# Substitutions in a minibinder against a DUF5615 protein

The target is a DUF5615 domain-containing protein from Aurantimonadaceae.

Target sequence: MVPLNALLDENLAARLATALRHHGCDVLPFPKAWKGTKNGRLLARMSEDGTGCLITTDKNLTYQQTVNGEDVCVIVLPSPRFGDLEPIIANITDALRVIEAGTVISIDADGRFGVHMPKKK

Starting binder: QKSKYEIFQEYQEKYPPTKSTKEEEEAAKKSYNDARDKIKNNPDLSEEEKRKEILKAMLAAEIRHRLRHDPAGPAAFAAFQAELNQ

Backbone model:
């Protein structure tokens, strides 16, 4: 599996990006041209650009993931606040290591995983 | 042939999450972390093999946790693991 680059949703703390990079994750800066883009459209832009994984707090993506971003991975976090995420950084990096195209992994406050797949057409 | 994610999704639907104590969550977290670290530190595994084994450990940890109080849990978990290892 090709190493994944990750994009943090705009509402996530900059400290999260720093922590993930410290753990060896390839976290990209958010493109200014994409600012304000809704998640469905954002996934499509990431797919076109070859950006591998969106890290977000939008829980709707656990139940509404569509084929428009089918080669993009999504990780859904329990909170946007770094203080809540600091204890589970290792779980986030584990998810980035194993996630496969089109898959959504949710992570709760205790670091436990849920896996969500879009249904195949 | 079902993928590991498809197998997990079926079990995830059949065995919903249950309430757990803080002690149960801490034990589950430690158990997974120990399994993950053994895989990461195993010199006999390629990076791709490590990725696949870590995925199996992650999925197994969640299903084991959901089954922790189910009287049929050991049998259901053994069936789950057998499917993952095909």

All structures and binding effects here are computed predictions, not measurements.

## Arg51Asp/Leu59Trp/Glu62Tyr

Do these binder substitutions hold the target more firmly than the baseline, currently the starting design? No, predicted binding is far weaker, and no reliable pose emerges. In the baseline's third helix, Arg51 rests against target Met1, Arg97 and Val98, Leu59 grazes target Val115, and Glu62 forms a salt bridge with target Arg112. Lost pairing or added bulk could be responsible.

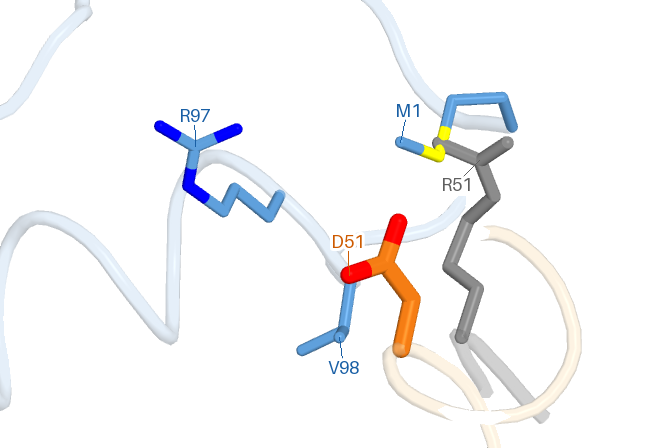
Arg51Asp beside target Met1, Arg97 and Val98, with the old side chain gray, the new orange and target residues blue. Throughout, dashed lines are the polar contacts of just the one model drawn; the text counts only contacts that most of the models share.

## Arg36Tyr/Met58Ile/Glu62Ala

Is the binder improved? It appears not; predicted binding worsens sharply, leaving the pose uncertain. The substitutions remove salt bridges to target Asp94 (from Arg36, second helix) and Arg112 (from Glu62). They also put a branched residue where flexible Met58 meets target Asp94, Val98 and Phe113.

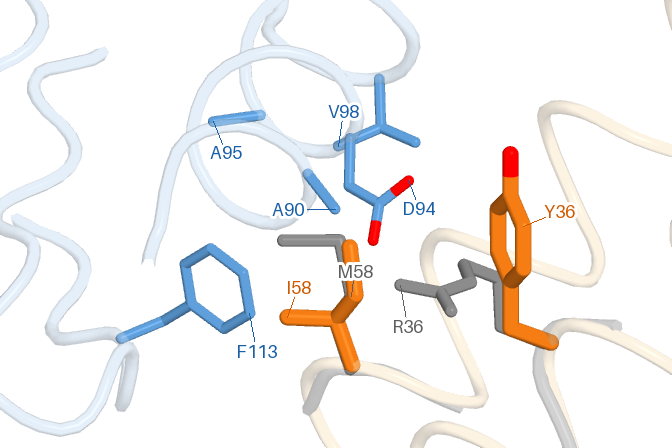
Met58Ile and Arg36Tyr overlaid on the earlier pose, near target Asp94, Val98 and Phe113.

## Arg51Gln/Leu55Ala

Does this design lose affinity? Yes, a loss is predicted. Gln51 only brushes target Arg97 and Val98, which arginine lay against, and Ala55 still meets Val98 with a smaller side chain. Thinner cover over this hydrophobic residue may explain the decline.

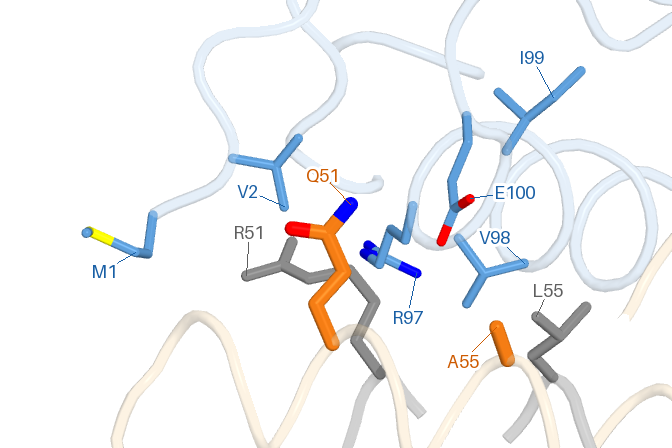
Arg51Gln and Leu55Ala near target Arg97 and Val98.

## Glu6Gly/Lys40Arg/Glu62Lys

Is this design better, worse or tied? Far worse, by prediction, with no dependable pose. Gly6 gives up a salt bridge to target Lys120 and may loosen the first helix. Arg40 keeps the charge that paired with target Asp94, but Lys62 could repel target Arg112.

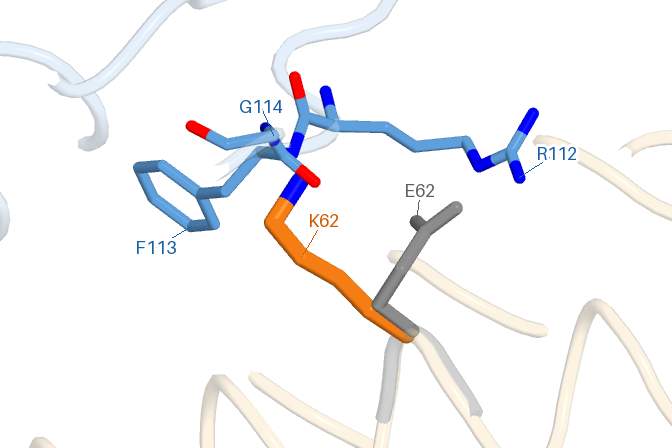
Glu62Lys overlaid on the earlier pose, near target Arg112 and Phe113.

## Tyr5Phe/Glu62Lys

Does this design bind more tightly than the baseline? No, modelled binding is much weaker, and its placement is unclear. Phe5 lacks the hydroxyl that hydrogen-bonds to the backbone of target Val98. The repeated charge reversal opposite target Arg112 is a likely, though unisolated, cause.

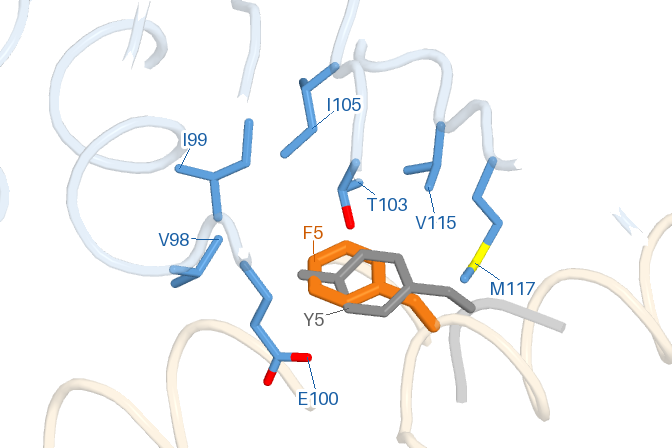
Tyr5Phe among target Val98, Glu100, Val115 and Met117.

## Glu25Asp/Met58Asn

Are these substitutions neutral? No, they are predicted to be very detrimental, yielding no trustworthy pose. Asp25 shortens the second-helix acid that paired with target Arg112. Short, polar Asn58 seems a poor replacement for methionine against hydrophobic target Val98 and Phe113.

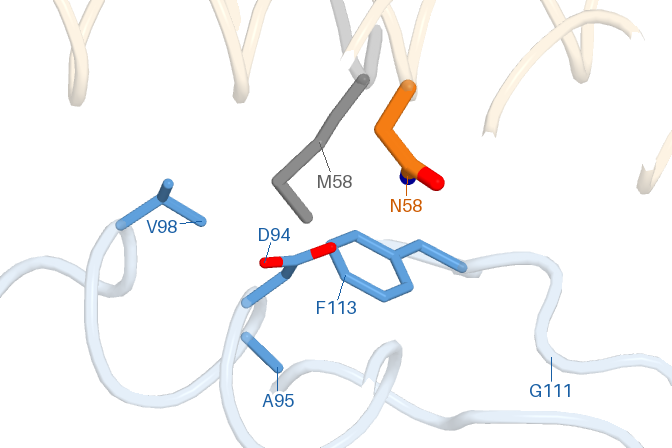
Met58Asn near target Asp94, Val98 and Phe113.

## Tyr5Phe/Glu25Arg/Met58Ala

Is the target held more firmly here? No, much less firmly in the prediction. Phe5 loses its hydrogen bond to target Val98 and its contact with Thr103. Arg25 pairs with target Asp110 but sits near like-charged Arg112. Ala58 retains only target Phe113, possibly leaving a gap beside Val98.

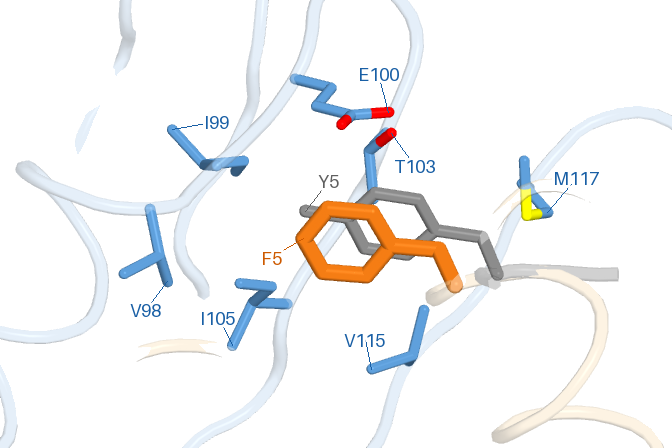
Tyr5Phe beside target Val98, Thr103 and Val115.

## Tyr32Lys/Glu62Asp

Does this pair improve the binder? It appears not; computed binding falls steeply and no convincing pose remains. Lys32 replaces a second-helix ring that touches and hydrogen-bonds to target Asp94. Asp62 keeps its charge but may be too short for target Arg112.

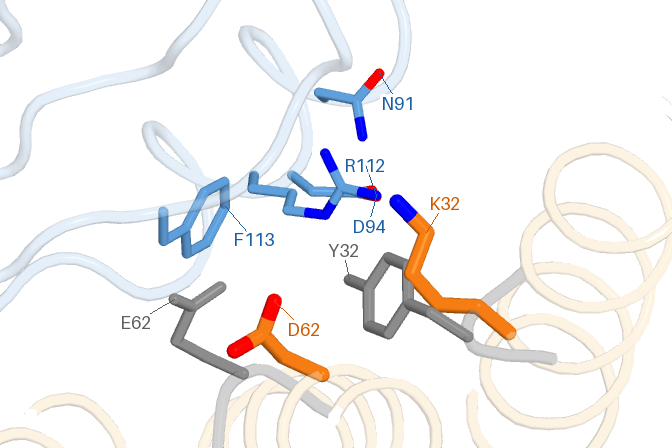
Tyr32Lys and Glu62Asp near target Asp94 and Arg112.

## Glu6Arg/Gln9Glu

Is affinity lost? No, a gain is predicted, and this design becomes the baseline. Arg6 trades the salt bridge to target Lys120 for contact with Met117 and a hydrogen bond to the Pro118 backbone. Glu9 stays against target Met117 and adds a hydrogen bond to its backbone. Together they may secure the target's tail against the first helix.

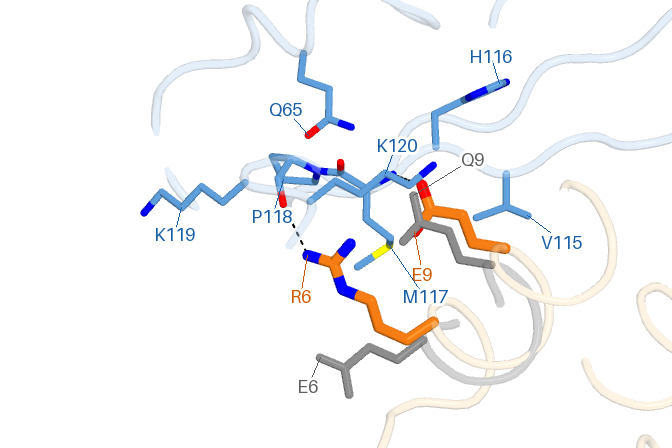
Gln9Glu and Glu6Arg beside target Met117, Pro118 and Lys120.

## Gln12Met/Glu13Lys/Met58Leu

Better, worse or a tie? The prediction is far worse, without a credible pose. Met12 cannot keep glutamine's hydrogen bond to the target Val115 backbone, while Glu13 has no persistent contact to lose. Leu58 remains hydrophobic, but its branching may fit poorly against target Val98 and Phe113.

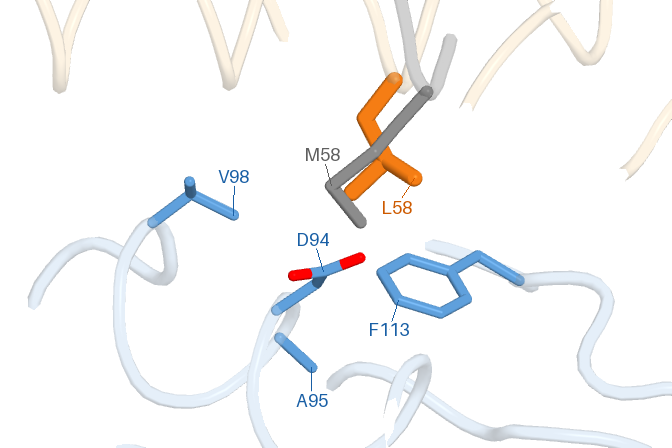
Met58Leu near target Val98 and Phe113.

## Glu9Arg/Lys50Arg/Leu55Glu

Does this design bind more tightly? No, it is expected to bind far more weakly. Arg9 loses the hydrogen bond to target Met117, and binder Arg6 lets go of the tail. Glu55 places an acid against target Val98 and near Glu100, probably an unfavorable setting. Position 50 stays clear of the target.

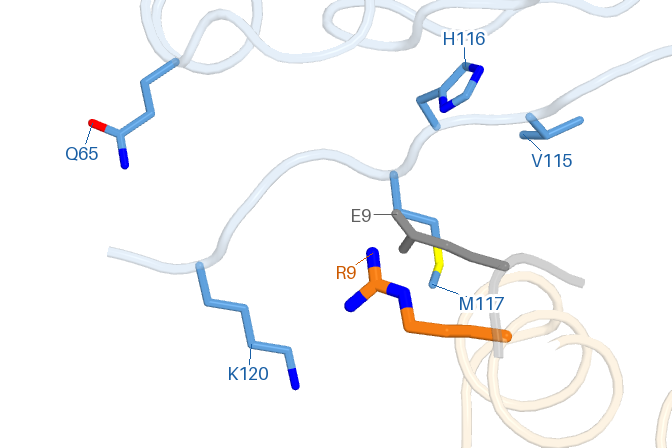
Glu9Arg near target Val115, His116 and Met117.

## Tyr5Phe/Ile54Leu/His65Arg

Is this combination neutral? No, it is predicted to be beneficial and becomes the baseline. Phe5 gives up its hydrogen bond but adds packing against target Val98, Ile99 and Ile105. Leu54 keeps target Arg97 and Val98 and also reaches Asp94. Broader packing may outweigh Arg65 losing histidine's hydrogen bond to target Arg112 and bringing like charge nearby.

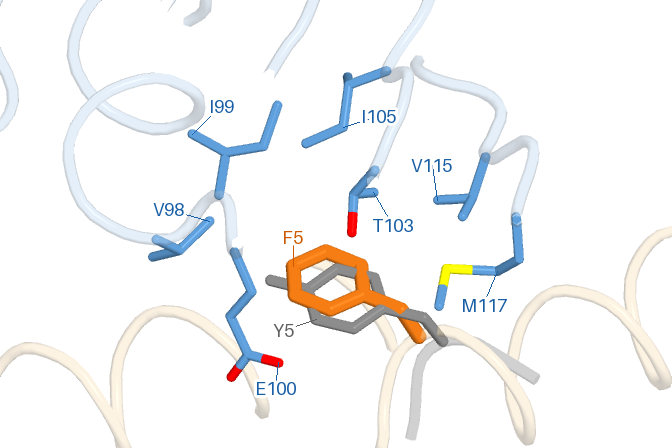
Tyr5Phe among target Val98, Ile99, Ile105 and Val115.

## Arg6Ile/Met58Arg

Do these substitutions strengthen the hold? No, they weaken it greatly in the prediction, and the pose is unresolved. Ile6 cannot make arginine's hydrogen bond to target Pro118. Arg58 brings charge to target Val98 and Phe113, where burying it would probably be costly.

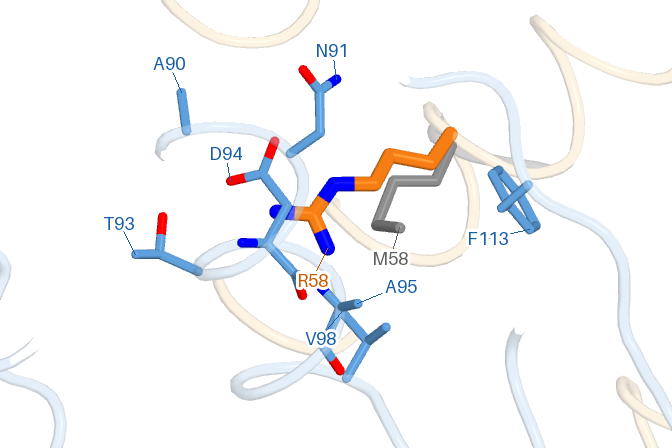
Met58Arg overlaid on the earlier pose, near target Asp94, Val98 and Phe113.

## Phe5Tyr/Gln12Met/Arg65His

Is the binder improved? It appears not; predicted binding barely changes, so the baseline stays. Tyr5 packs less widely but hydrogen-bonds to target Glu100, His65 regains its bond to target Arg112, and Met12 loses target Val115. The tie hints that the retained Leu54 contributed to the earlier gain, although compensation is possible.

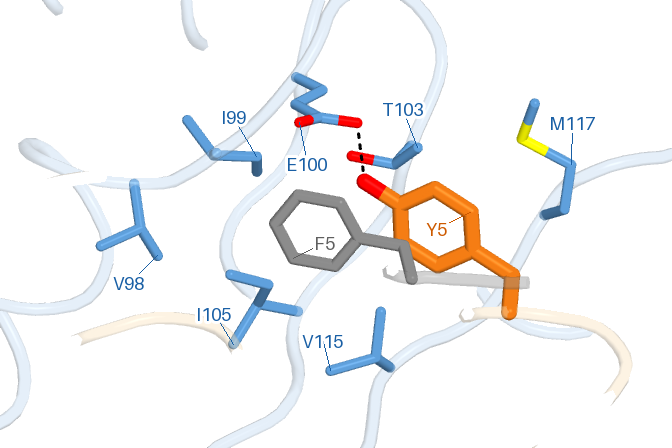
Phe5Tyr near target Glu100, Thr103 and Val115.

## Leu55Ile/Glu62Phe/Arg66Gly

Does this design lose affinity? Yes, the predicted loss is large, and the binder docks differently. Phe62 leaves target Arg112 for a hydrophobic patch including Val98, Ile105 and Phe113, while Ile55 shifts from target Val98 to Met117. Gly66 removes a like charge near target Arg112, evidently too little to compensate.

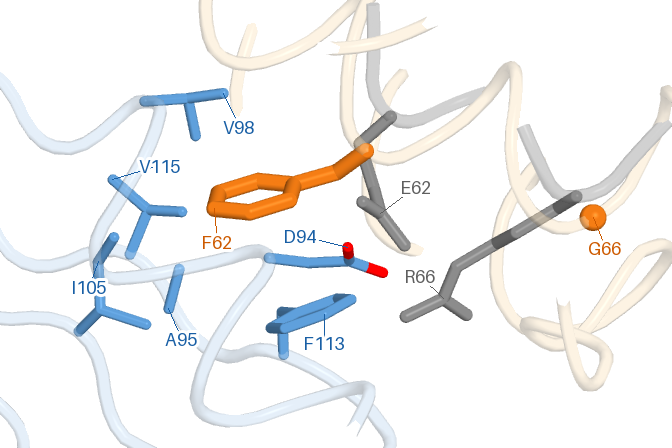
Glu62Phe and Arg66Gly near target Val98, Ile105 and Phe113, with the old binder overlaid on the new pose.

## Glu25Arg/Glu47Asp

Better, worse or tied? A predicted tie, leaving the baseline in place. Arg25 loses the salt bridge to target Arg112 and just grazes Asp110, while Asp47 no longer reaches target Arg97. Both bridges seem dispensable, perhaps helped by binder Lys29 now pairing with target Asp110.

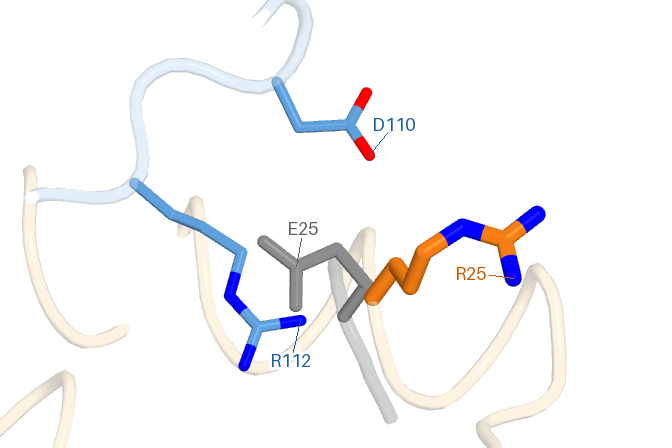
Glu25Arg near target Asp110 and Arg112.

## Phe5Lys/Arg51His/Glu62Gln

Is binding tighter than the baseline's? No, it is computed to be far weaker, with no settled pose. Lys5 puts charge into the ring's largely hydrophobic site around target Val98, Ile105 and Val115. His51 and Gln62 give up the charges that paired with target Glu100 and Arg112, respectively. Any of these could contribute.

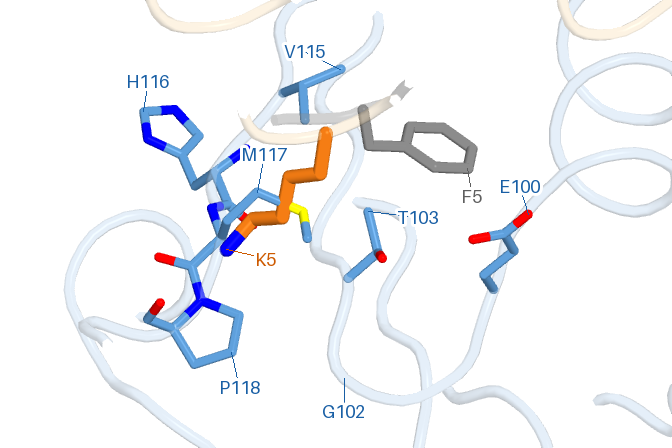
Phe5Lys overlaid on the earlier pose, near target Glu100, Val115 and Met117.

## Phe8Ala/Glu47Asp/Ile63Met

Are these substitutions neutral? No, they are predicted to help, and all are kept. Ala8 loses target Phe113 but retains Val115, Asp47 drops the bridge to target Arg97, and Met63 makes no lasting contact. These contacts do not explain the gain directly. Removing the ring may let the first helix settle closer, since binder Gln12 now touches target Gly114 and hydrogen-bonds to the Phe113 backbone.

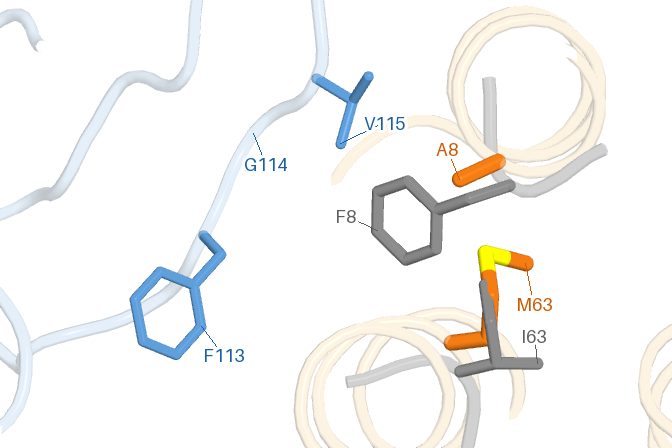
Phe8Ala and Ile63Met with target Phe113, Gly114 and Val115.

## The resulting binder

The best design carries Tyr5Phe/Glu6Arg/Phe8Ala/Gln9Glu/Glu47Asp/Ile54Leu/Ile63Met/His65Arg. It is predicted to bind far better than the start, with a confidently modelled interface.

Final binder: QKSKFRIAEEYQEKYPPTKSTKEEEEAAKKSYNDARDKIKNNPDLSDEEKRKELLKAMLAAEMRRRLRHDPAGPAAFAAFQAELNQ

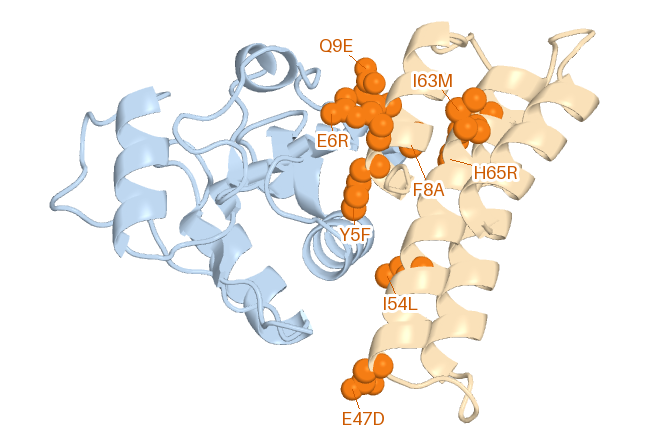
The final complex, with the target pale blue, the binder pale orange and substituted side chains as orange spheres.

## What this target wants

The predictions favor hydrophobic cover over target Val98, Phe113 and Val115: an aromatic ring at binder position 5, leucines at 54 and 55, and methionine at 58. They also favor Glu62 opposite target Arg112 and a long Arg51 reaching across target Val98 to Glu100. Every design replacing Arg51, Leu55, Met58 or Glu62 fares worse, though always alongside other substitutions.

Along the target's last strand and tail, the favored combination is small Ala8 with long, polar Arg6, Glu9 and Gln12, though Gln12 appears replaceable. Binder Tyr32 and Arg36 engage target Asp94 and seem worth keeping, while the salt bridges from positions 25 and 47 look optional.

The predictions argue against charge at binder positions 5, 55 or 58, and against assuming that conservative swaps such as Met58Leu or Glu62Asp are safe.